# A nanobody against CutA, swap by swap

The target is the divalent-cation tolerance protein CutA from Planctomycetota. The site on it combines helical surface, strands and the loops beside them.

Target sequence: MTQPTDVLVCLTTVADQQQARAIAQALLERRVAACVQIDAPIESHYCWEGRVCCEPEYRLVIKTAAGQQGRLKQTLRELHPYDVPQIVILQSVDIDPDYASWVNDQTS

Starting nanobody: QVQLVETGGGLVQPGGSLRLSCTASGFLFSLYSMNWVRQAPGKGLEWLSRISRGGFFIKYADSVKGRFTISRDNAKNTLYLQMNSLQPDDTAVYFCARLGMGPSGQVSEADSWGQGTQVTVSS

Predicted structure:
Amino acid sequence: MTQPTDVLVCLTTVADQQQARAIAQALLERRVAACVQIDAPIESHYCWEGRVCCEPEYRLVIKTAAGQQGRLKQTLRELHPYDVPQIVILQSVDIDPDYASWVNDQTS
Amino acid sequence: QVQLVETGGGLVQPGGSLRLSCTASGFLFSLYSMNWVRQAPGKGLEWLSRISRGGFFIKYADSVKGRFTISRDNAKNTLYLQMNSLQPDDTAVYFCARLGMGPSGQVSEADSWGQGTQVTVSS
């Protein structure tokens, strides 16, 4: 069902805006992403070692072609500052064809 | 199980250089950020530097910035610290340490330490 030219959305988070910017630049330079959006700071609420924690983070929203999935995952694991990083990939169910074409052109 | 073994310490004159190595075994070294820490005689532990698993992010304490360089070779399971312009107050036992960094950036207390290697800077 997934075509190599389909667009994927990858979500990851880091604790520092400078780290988010560095990752975004590296992904674009390596052409494993067409666009990286960095959200305003978010709060991550989670349980860790029996405690409820709340930590600020920056979310990266990464757009890439489905054919780049493997390279993107490998690159993020290599670059990421966390030992257990959030890397979640979502498949688009529909996408504007001109946008999909642009994404594929930027990641070829 | 987890082992970290530091080498490369010794006696050096002020202004000299040393390169420390830390060989890791018993865990997947390439999946963890790694740190250098030192303890001077009669003092507490001082964190010096961290390097992310792939080496993309590096941080130094102000006391060593510009003089020390952390690096790693994941193929050899080895962490390095190049120390230049050494001064007498750099005299300490130097340890490599594994600290985990969780899914939201929380840093665990050090769960693994080496035996340490002595560096003495004296004229």

Residues are numbered sequentially along each chain, without an antibody numbering scheme. Structures and effects on binding alike are computational judgments of a modelled interface, not measurements.

At the start, the nanobody's CDR2 loop rests F56 and F57 against a mostly helical patch that includes target A22, I23, A26 and L79. CDR3 reaches the target's strand residues Y46, W48 and E57. All three CDRs meet the target loop running from H80 to P85, chiefly at D83.

Each mutant is built on the best design so far, called the reference, and compared with it.

## Around the D83 loop and its flanks

S33T + G105P, with one swap in CDR1 and one in CDR3, is predicted to diminish binding. In the reference, S33 makes a backbone hydrogen bond to target D83, while G105 only grazes target Y82. Threonine adds a branch and proline restricts the backbone, so either might disturb the fit. The mutant cannot be placed reliably on the target, which leaves the cause open.

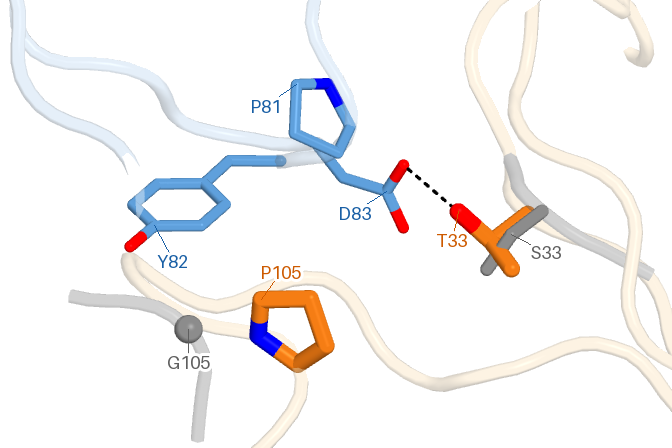
S33T + G105P beside target P81, Y82 and D83, with old side chains in gray, new ones in orange and target residues in blue. Here and below, any dashes link polar atoms that lie close in one sampled model; the text goes by what most predictions agree on, which may be fewer bonds.

R53Y + S104N ranks far worse. R53 in CDR2 normally lies against target D83 and hydrogen-bonds to the backbone of Y82 and D83, and S104 in CDR3 rests on target Y46 and E57. Tyrosine cannot reproduce arginine's spread of hydrogen-bond donors, and asparagine needs more room than serine. Both explanations are plausible, but there is no dependable pose to check them against.

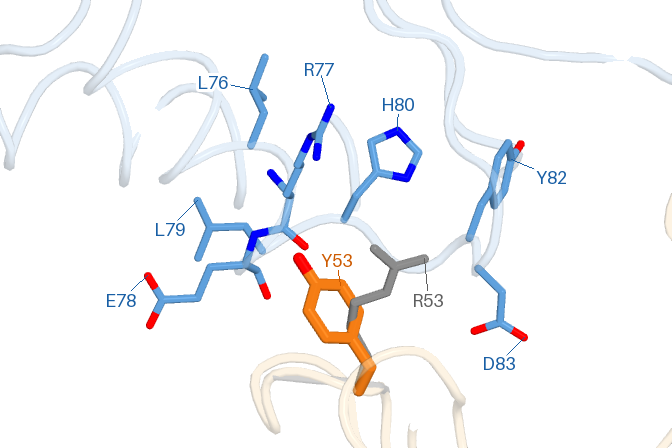
R53Y, laid onto the reference's pose, near target R77, Y82 and D83.

With F56L + Q106L, computed binding goes down. F56 in CDR2 covers target A22, A26 and L79, while Q106 in CDR3 lies against target Y46 and W48 and hydrogen-bonds to Y46. Leucine offers neither the broad ring nor the polar amide. The mutant's placement is uncertain, and neither swap can be singled out.

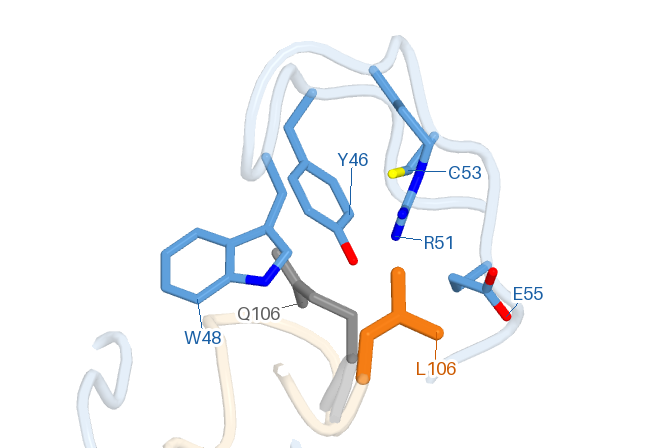
Q106L with target Y46, W48, R51, C53 and E55.

## CDR1 at the edge of the site

L31D is predicted to boost binding. The leucine only brushes target D83, whereas the aspartate forms a salt bridge with R77 on a target helix. Binder R53 also gains a hydrogen bond to the backbone of that arginine. A nearly idle hydrophobic side chain has become a charge partner, which likely explains the gain. This mutant becomes the reference.

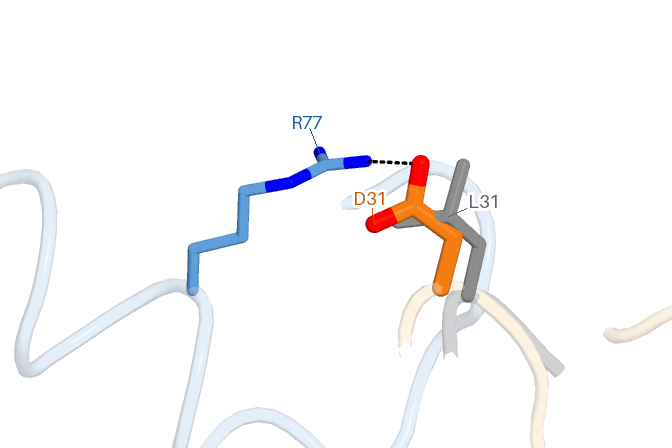
L31D and target R77.

Changing the same position again, D31I, ranks worse. The salt bridge to target R77 gives way to a faint contact with D83, and binder G54 loses its backbone hydrogen bond with target E78. Isoleucine behaves much as leucine does, supporting the idea that the negative charge is what counts here. D31 stays.

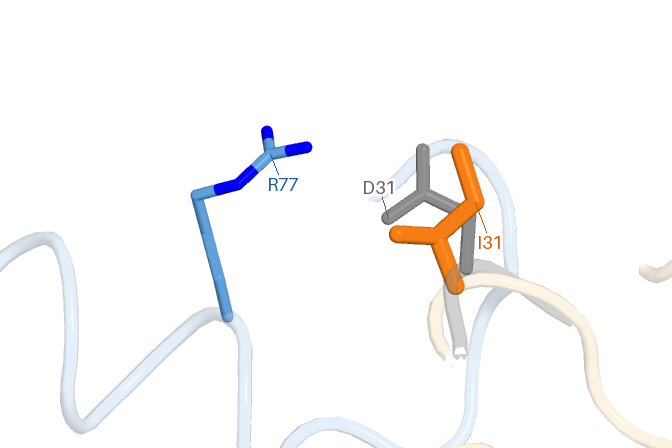
D31I and target R77.

## CDR3 on the strands, CDR2 on the helices

Predicted binding is reduced for M101L + Q106W, both in CDR3. Like methionine, L101 sits against target Y82 and hydrogen-bonds through its backbone to D83, but the backbone bond with target V84 is gone. W106 spreads beyond glutamine's contact with target W48 to reach R51, C53 and E55, and binder S104 gains packing on target E57. The added surface may not repay the lost backbone pairing, though the two swaps are not separated.

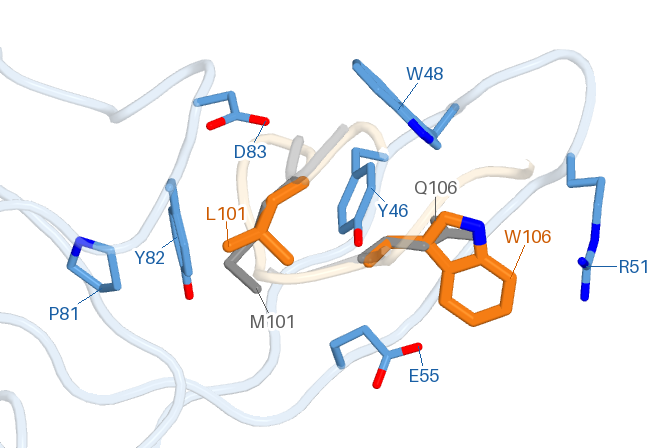
M101L + Q106W among target Y46, W48, R51, E55, Y82 and D83.

F57L + L99Y is predicted to be severely damaging. The ring of F57 ordinarily nestles among target Q19, A22, I23 and P81, while L99 in CDR3 has no lasting contact with the target. No trustworthy pose emerges. Leucine may underfill the helical patch, or tyrosine may alter how CDR3 folds.

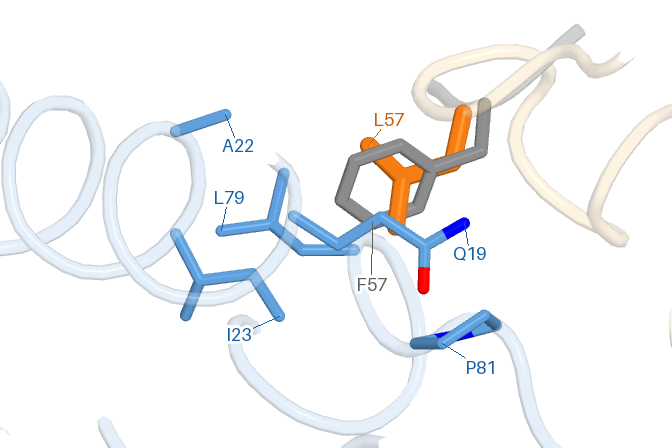
F57L against target Q19, A22, I23, L79 and P81.

S52A in CDR2 leaves predicted binding essentially unchanged. Serine skims target L79, H80 and P81, and alanine still skims the latter two, so the hydroxyl seems to contribute little. Binder G54 loses its backbone bond with target E78 and F56 its contact with target A26, at no evident cost. The reference keeps serine.

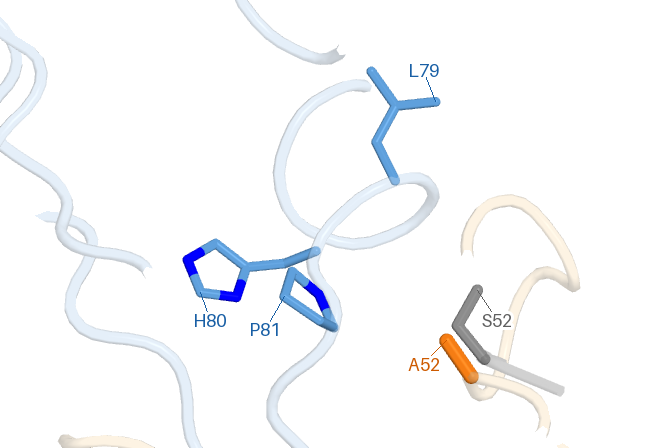
S52A next to target L79, H80 and P81.

For D31P + F57Y, computed binding goes down sharply, and the complex is too uncertain for its contacts to be read. Proline removes the charge that pairs with target R77 and constrains CDR1. Tyrosine brings a hydroxyl to the largely nonpolar patch around target A22, I23 and P81. Either or both could be responsible.

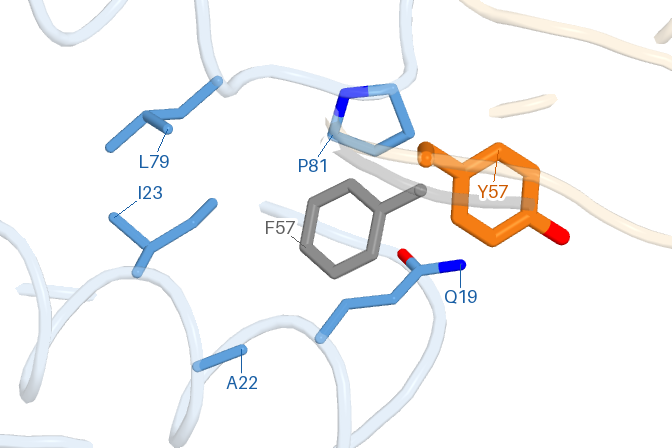
F57Y with target Q19, A22, I23, L79 and P81.

F57W + P103M ranks worse. Tryptophan retains target Q19, A22 and P81 and adds a hydrogen bond to the backbone of L79, but lets go of I23. In CDR3, M103 touches target W48 and V84 as proline does. Elsewhere, binder Q106 gains a hydrogen bond to target R51, while F56 loses target A26 and M101 loses its backbone bond with target V84. The larger side chains may be nudging their neighbours out of place.

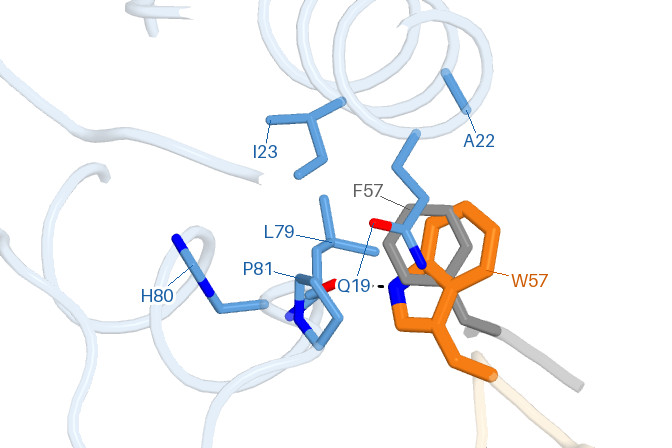
F57W among target Q19, A22, I23, L79, H80 and P81.

Y32V + S104G is predicted to be advantageous. Position 32 in CDR1 hardly meets target D83 with either side chain. S104 rests on target Y46 and hydrogen-bonds to E57, whereas G104 bonds to Y46 through its backbone. Nearby, binder Q106 gains packing on target C53 and E55 and a hydrogen bond to E55, although binder R53 stops packing against target D83. Glycine plausibly lets CDR3 settle against the strands, but the credit belongs to the pair. Both swaps enter the reference alongside D31.

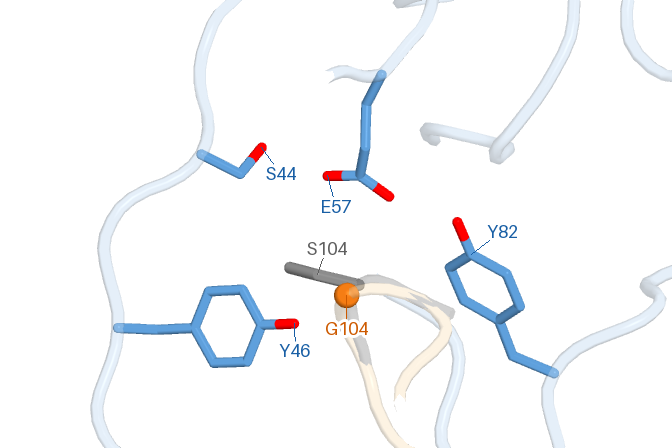
S104G near target S44, Y46, E57 and Y82.

F56I is predicted to diminish binding greatly. Phenylalanine spans target A22, A26 and L79, while isoleucine reaches only L79. Since this swap comes alone, the lesson is fairly direct: being hydrophobic is not enough here, and the ring's reach seems necessary to bridge the target's helices.

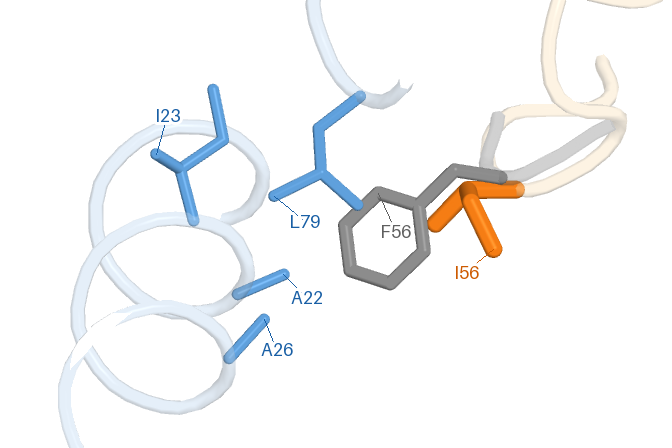
F56I facing target A22, I23, A26 and L79.

G102M in CDR3 is predicted to be damaging. Glycine lightly touches target W48, Y82 and V84, and methionine packs against W48 and V84. New contacts also join binder R53, M101 and G105 to target D83, P81 and Y82, respectively. However, M101 loses its backbone bond with target V84, P103 comes off target W48, and Q106 comes off target C53. Filling this space appears to displace contacts the loop already has.

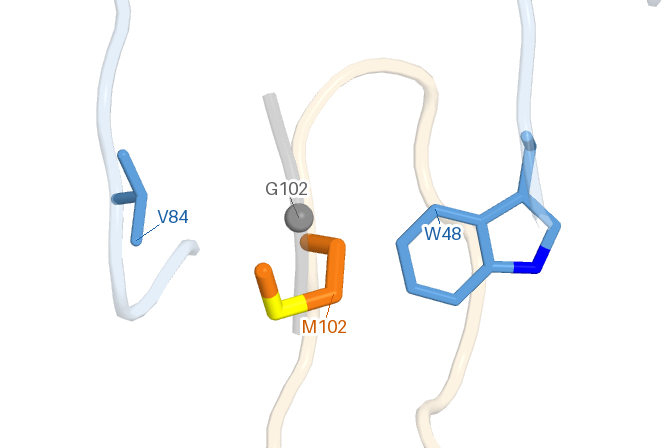
G102M with target W48 and V84.

One position earlier, M101V is predicted to be tolerated, ranking level with the reference. Valine preserves the packing on target Y82 and the backbone bonds with D83 and V84, and also leans on D83. Binder S108 gains a hydrogen bond to target W48 as Q106 loses contact with target Y46. The backbone at position 101 may matter more than the exact side chain. Methionine is retained.

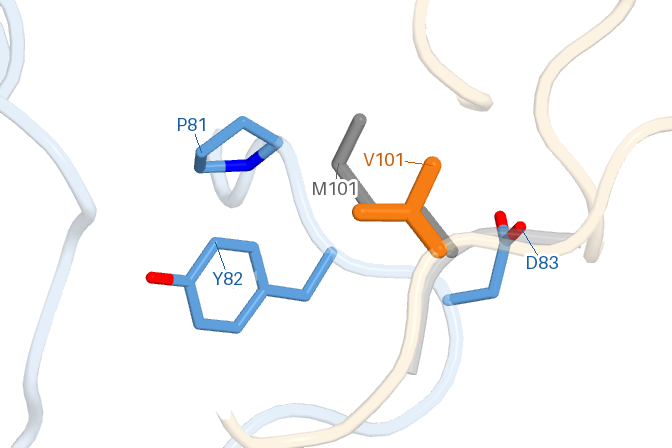
M101V beside target P81, Y82 and D83.

Back in CDR2, F57R ranks far worse. In the reference, the ring is surrounded by target Q19, A22, I23, L79 and P81. The mutant has no reliable placement, but a charged group is probably a poor substitute on this mostly hydrophobic surface, where it would shed water without finding an opposite charge.

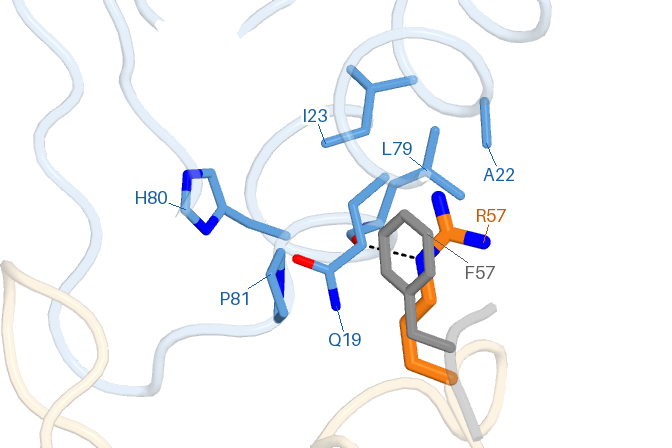
F57R among target Q19, A22, I23, L79, H80 and P81.

## From D83 across to W48 and Y46

With G54R + G100H, predicted binding is about unchanged. In CDR2, G54's backbone bond with target E78 is replaced by arginine's packing and salt bridge with the same residue. In CDR3, histidine turns a glancing contact with target D83 into packing, while binder S108 loses a hydrogen bond to target E49. The swaps may each be neutral or may cancel, and neither is carried forward.

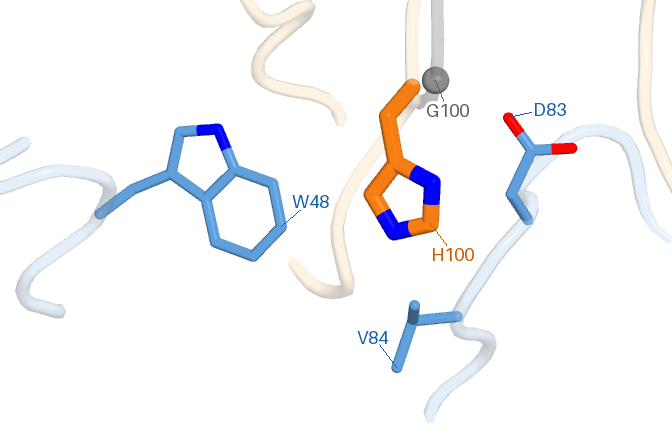
G100H near target W48, D83 and V84.

Computed binding goes up with G100I. Where glycine scarcely reaches target D83, isoleucine packs against both D83 and W48. Binder S108 again loses its bond to target E49. The likely benefit is nonpolar contact with the tryptophan ring, which neither glycine nor histidine makes here. I100 joins the reference.

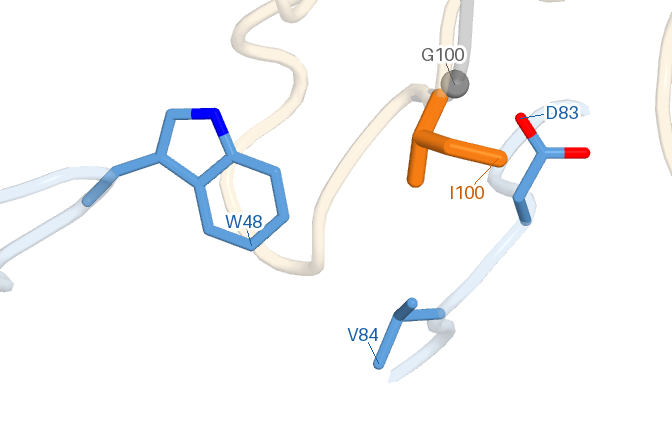
G100I near target W48, D83 and V84.

V32Y + L99R ranks about the same as the reference. Both positions remain at the fringe of target D83, and the arginine forms no salt bridge with it. Binder R53 loses its bond to the backbone of target Y82, and I100 its packing on target D83, without a clear penalty. The return of tyrosine at no apparent cost hints that S104G drives the earlier paired gain, although L99R could mask an effect. Neither swap is kept.

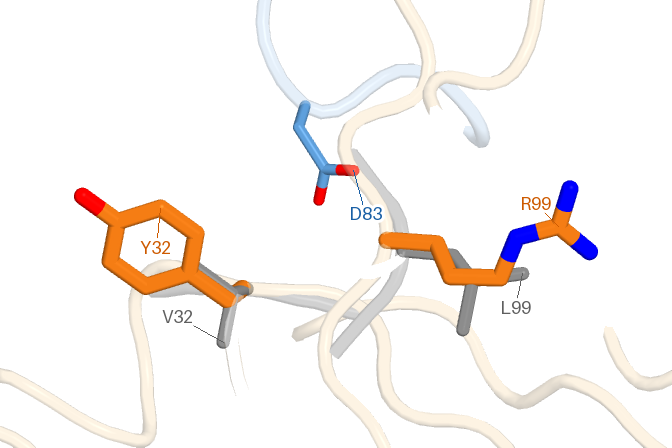
V32Y + L99R around target D83.

G104R is predicted to diminish binding substantially. Arginine lies against target S44, Y46 and E57 and forms a salt bridge with E57, but glycine's backbone bond to Y46 disappears. Binder Q106 loses its packing on target C53 and its hydrogen bond to E55, and I100 comes off target D83. Contacts gained by binder R53, G54 and F56, with target D83, E78 and I23 respectively, do not compensate. A long side chain here seems to unseat CDR3, even when its charge finds a partner.

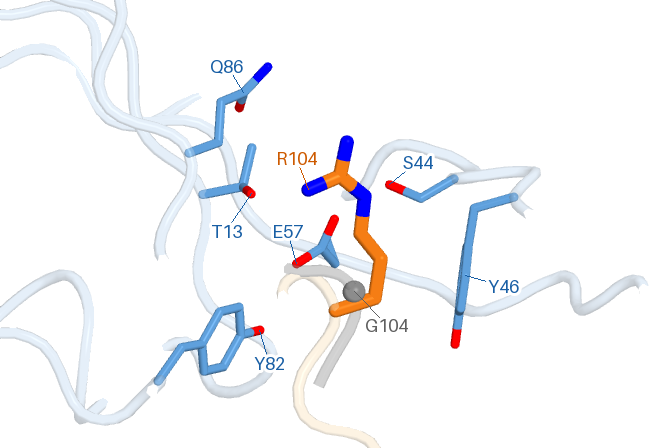
G104R with target T13, S44, Y46, E57, Y82 and Q86.

## The whole interface

The best design of the series is L31D + Y32V + G100I + S104G. It ranks far better than the starting nanobody, and its interface is predicted with confidence.

Final nanobody: QVQLVETGGGLVQPGGSLRLSCTASGFLFSDVSMNWVRQAPGKGLEWLSRISRGGFFIKYADSVKGRFTISRDNAKNTLYLQMNSLQPDDTAVYFCARLIMGPGGQVSEADSWGQGTQVTVSS

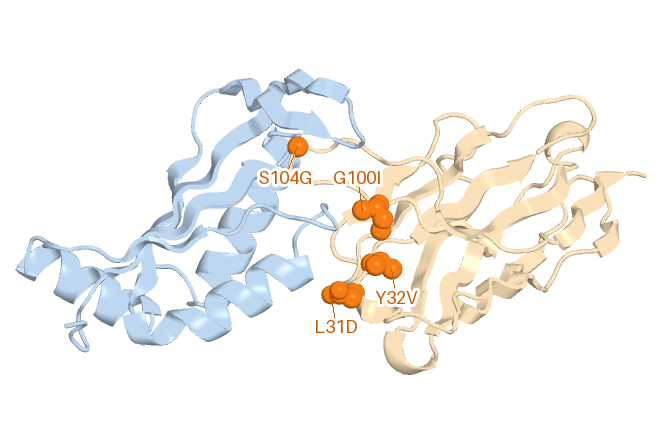
The whole final complex, with the target in pale blue, the nanobody in pale orange and side chains that differ from the start as orange spheres.

On the target's helices, the predictions favor phenylalanine at binder positions 56 and 57, covering target A22, I23, A26 and L79 and neighbouring P81. Every mutant that replaces either ring ranks lower, although only F56I and F57R test this alone. At binder position 31, they favor an aspartate that can pair with target R77 over a hydrophobic residue.

Along the target's D83 loop, the favored design relies on hydrogen bonds from binder S33, the R53 side chain and the backbone of position 101, where methionine and valine do about equally well. Toward the strands, it places nonpolar I100 and P103 on target W48, keeps glycine at 102 and 104, and uses Q106 both to pack and to hydrogen-bond with target E55.

The predictions argue against shrinking or charging the CDR2 rings, adding bulk at binder positions 102 or 104, and disturbing the backbone pairing with target V84. They favor added contact where it leaves that pairing, the two rings and the seating of CDR3 intact.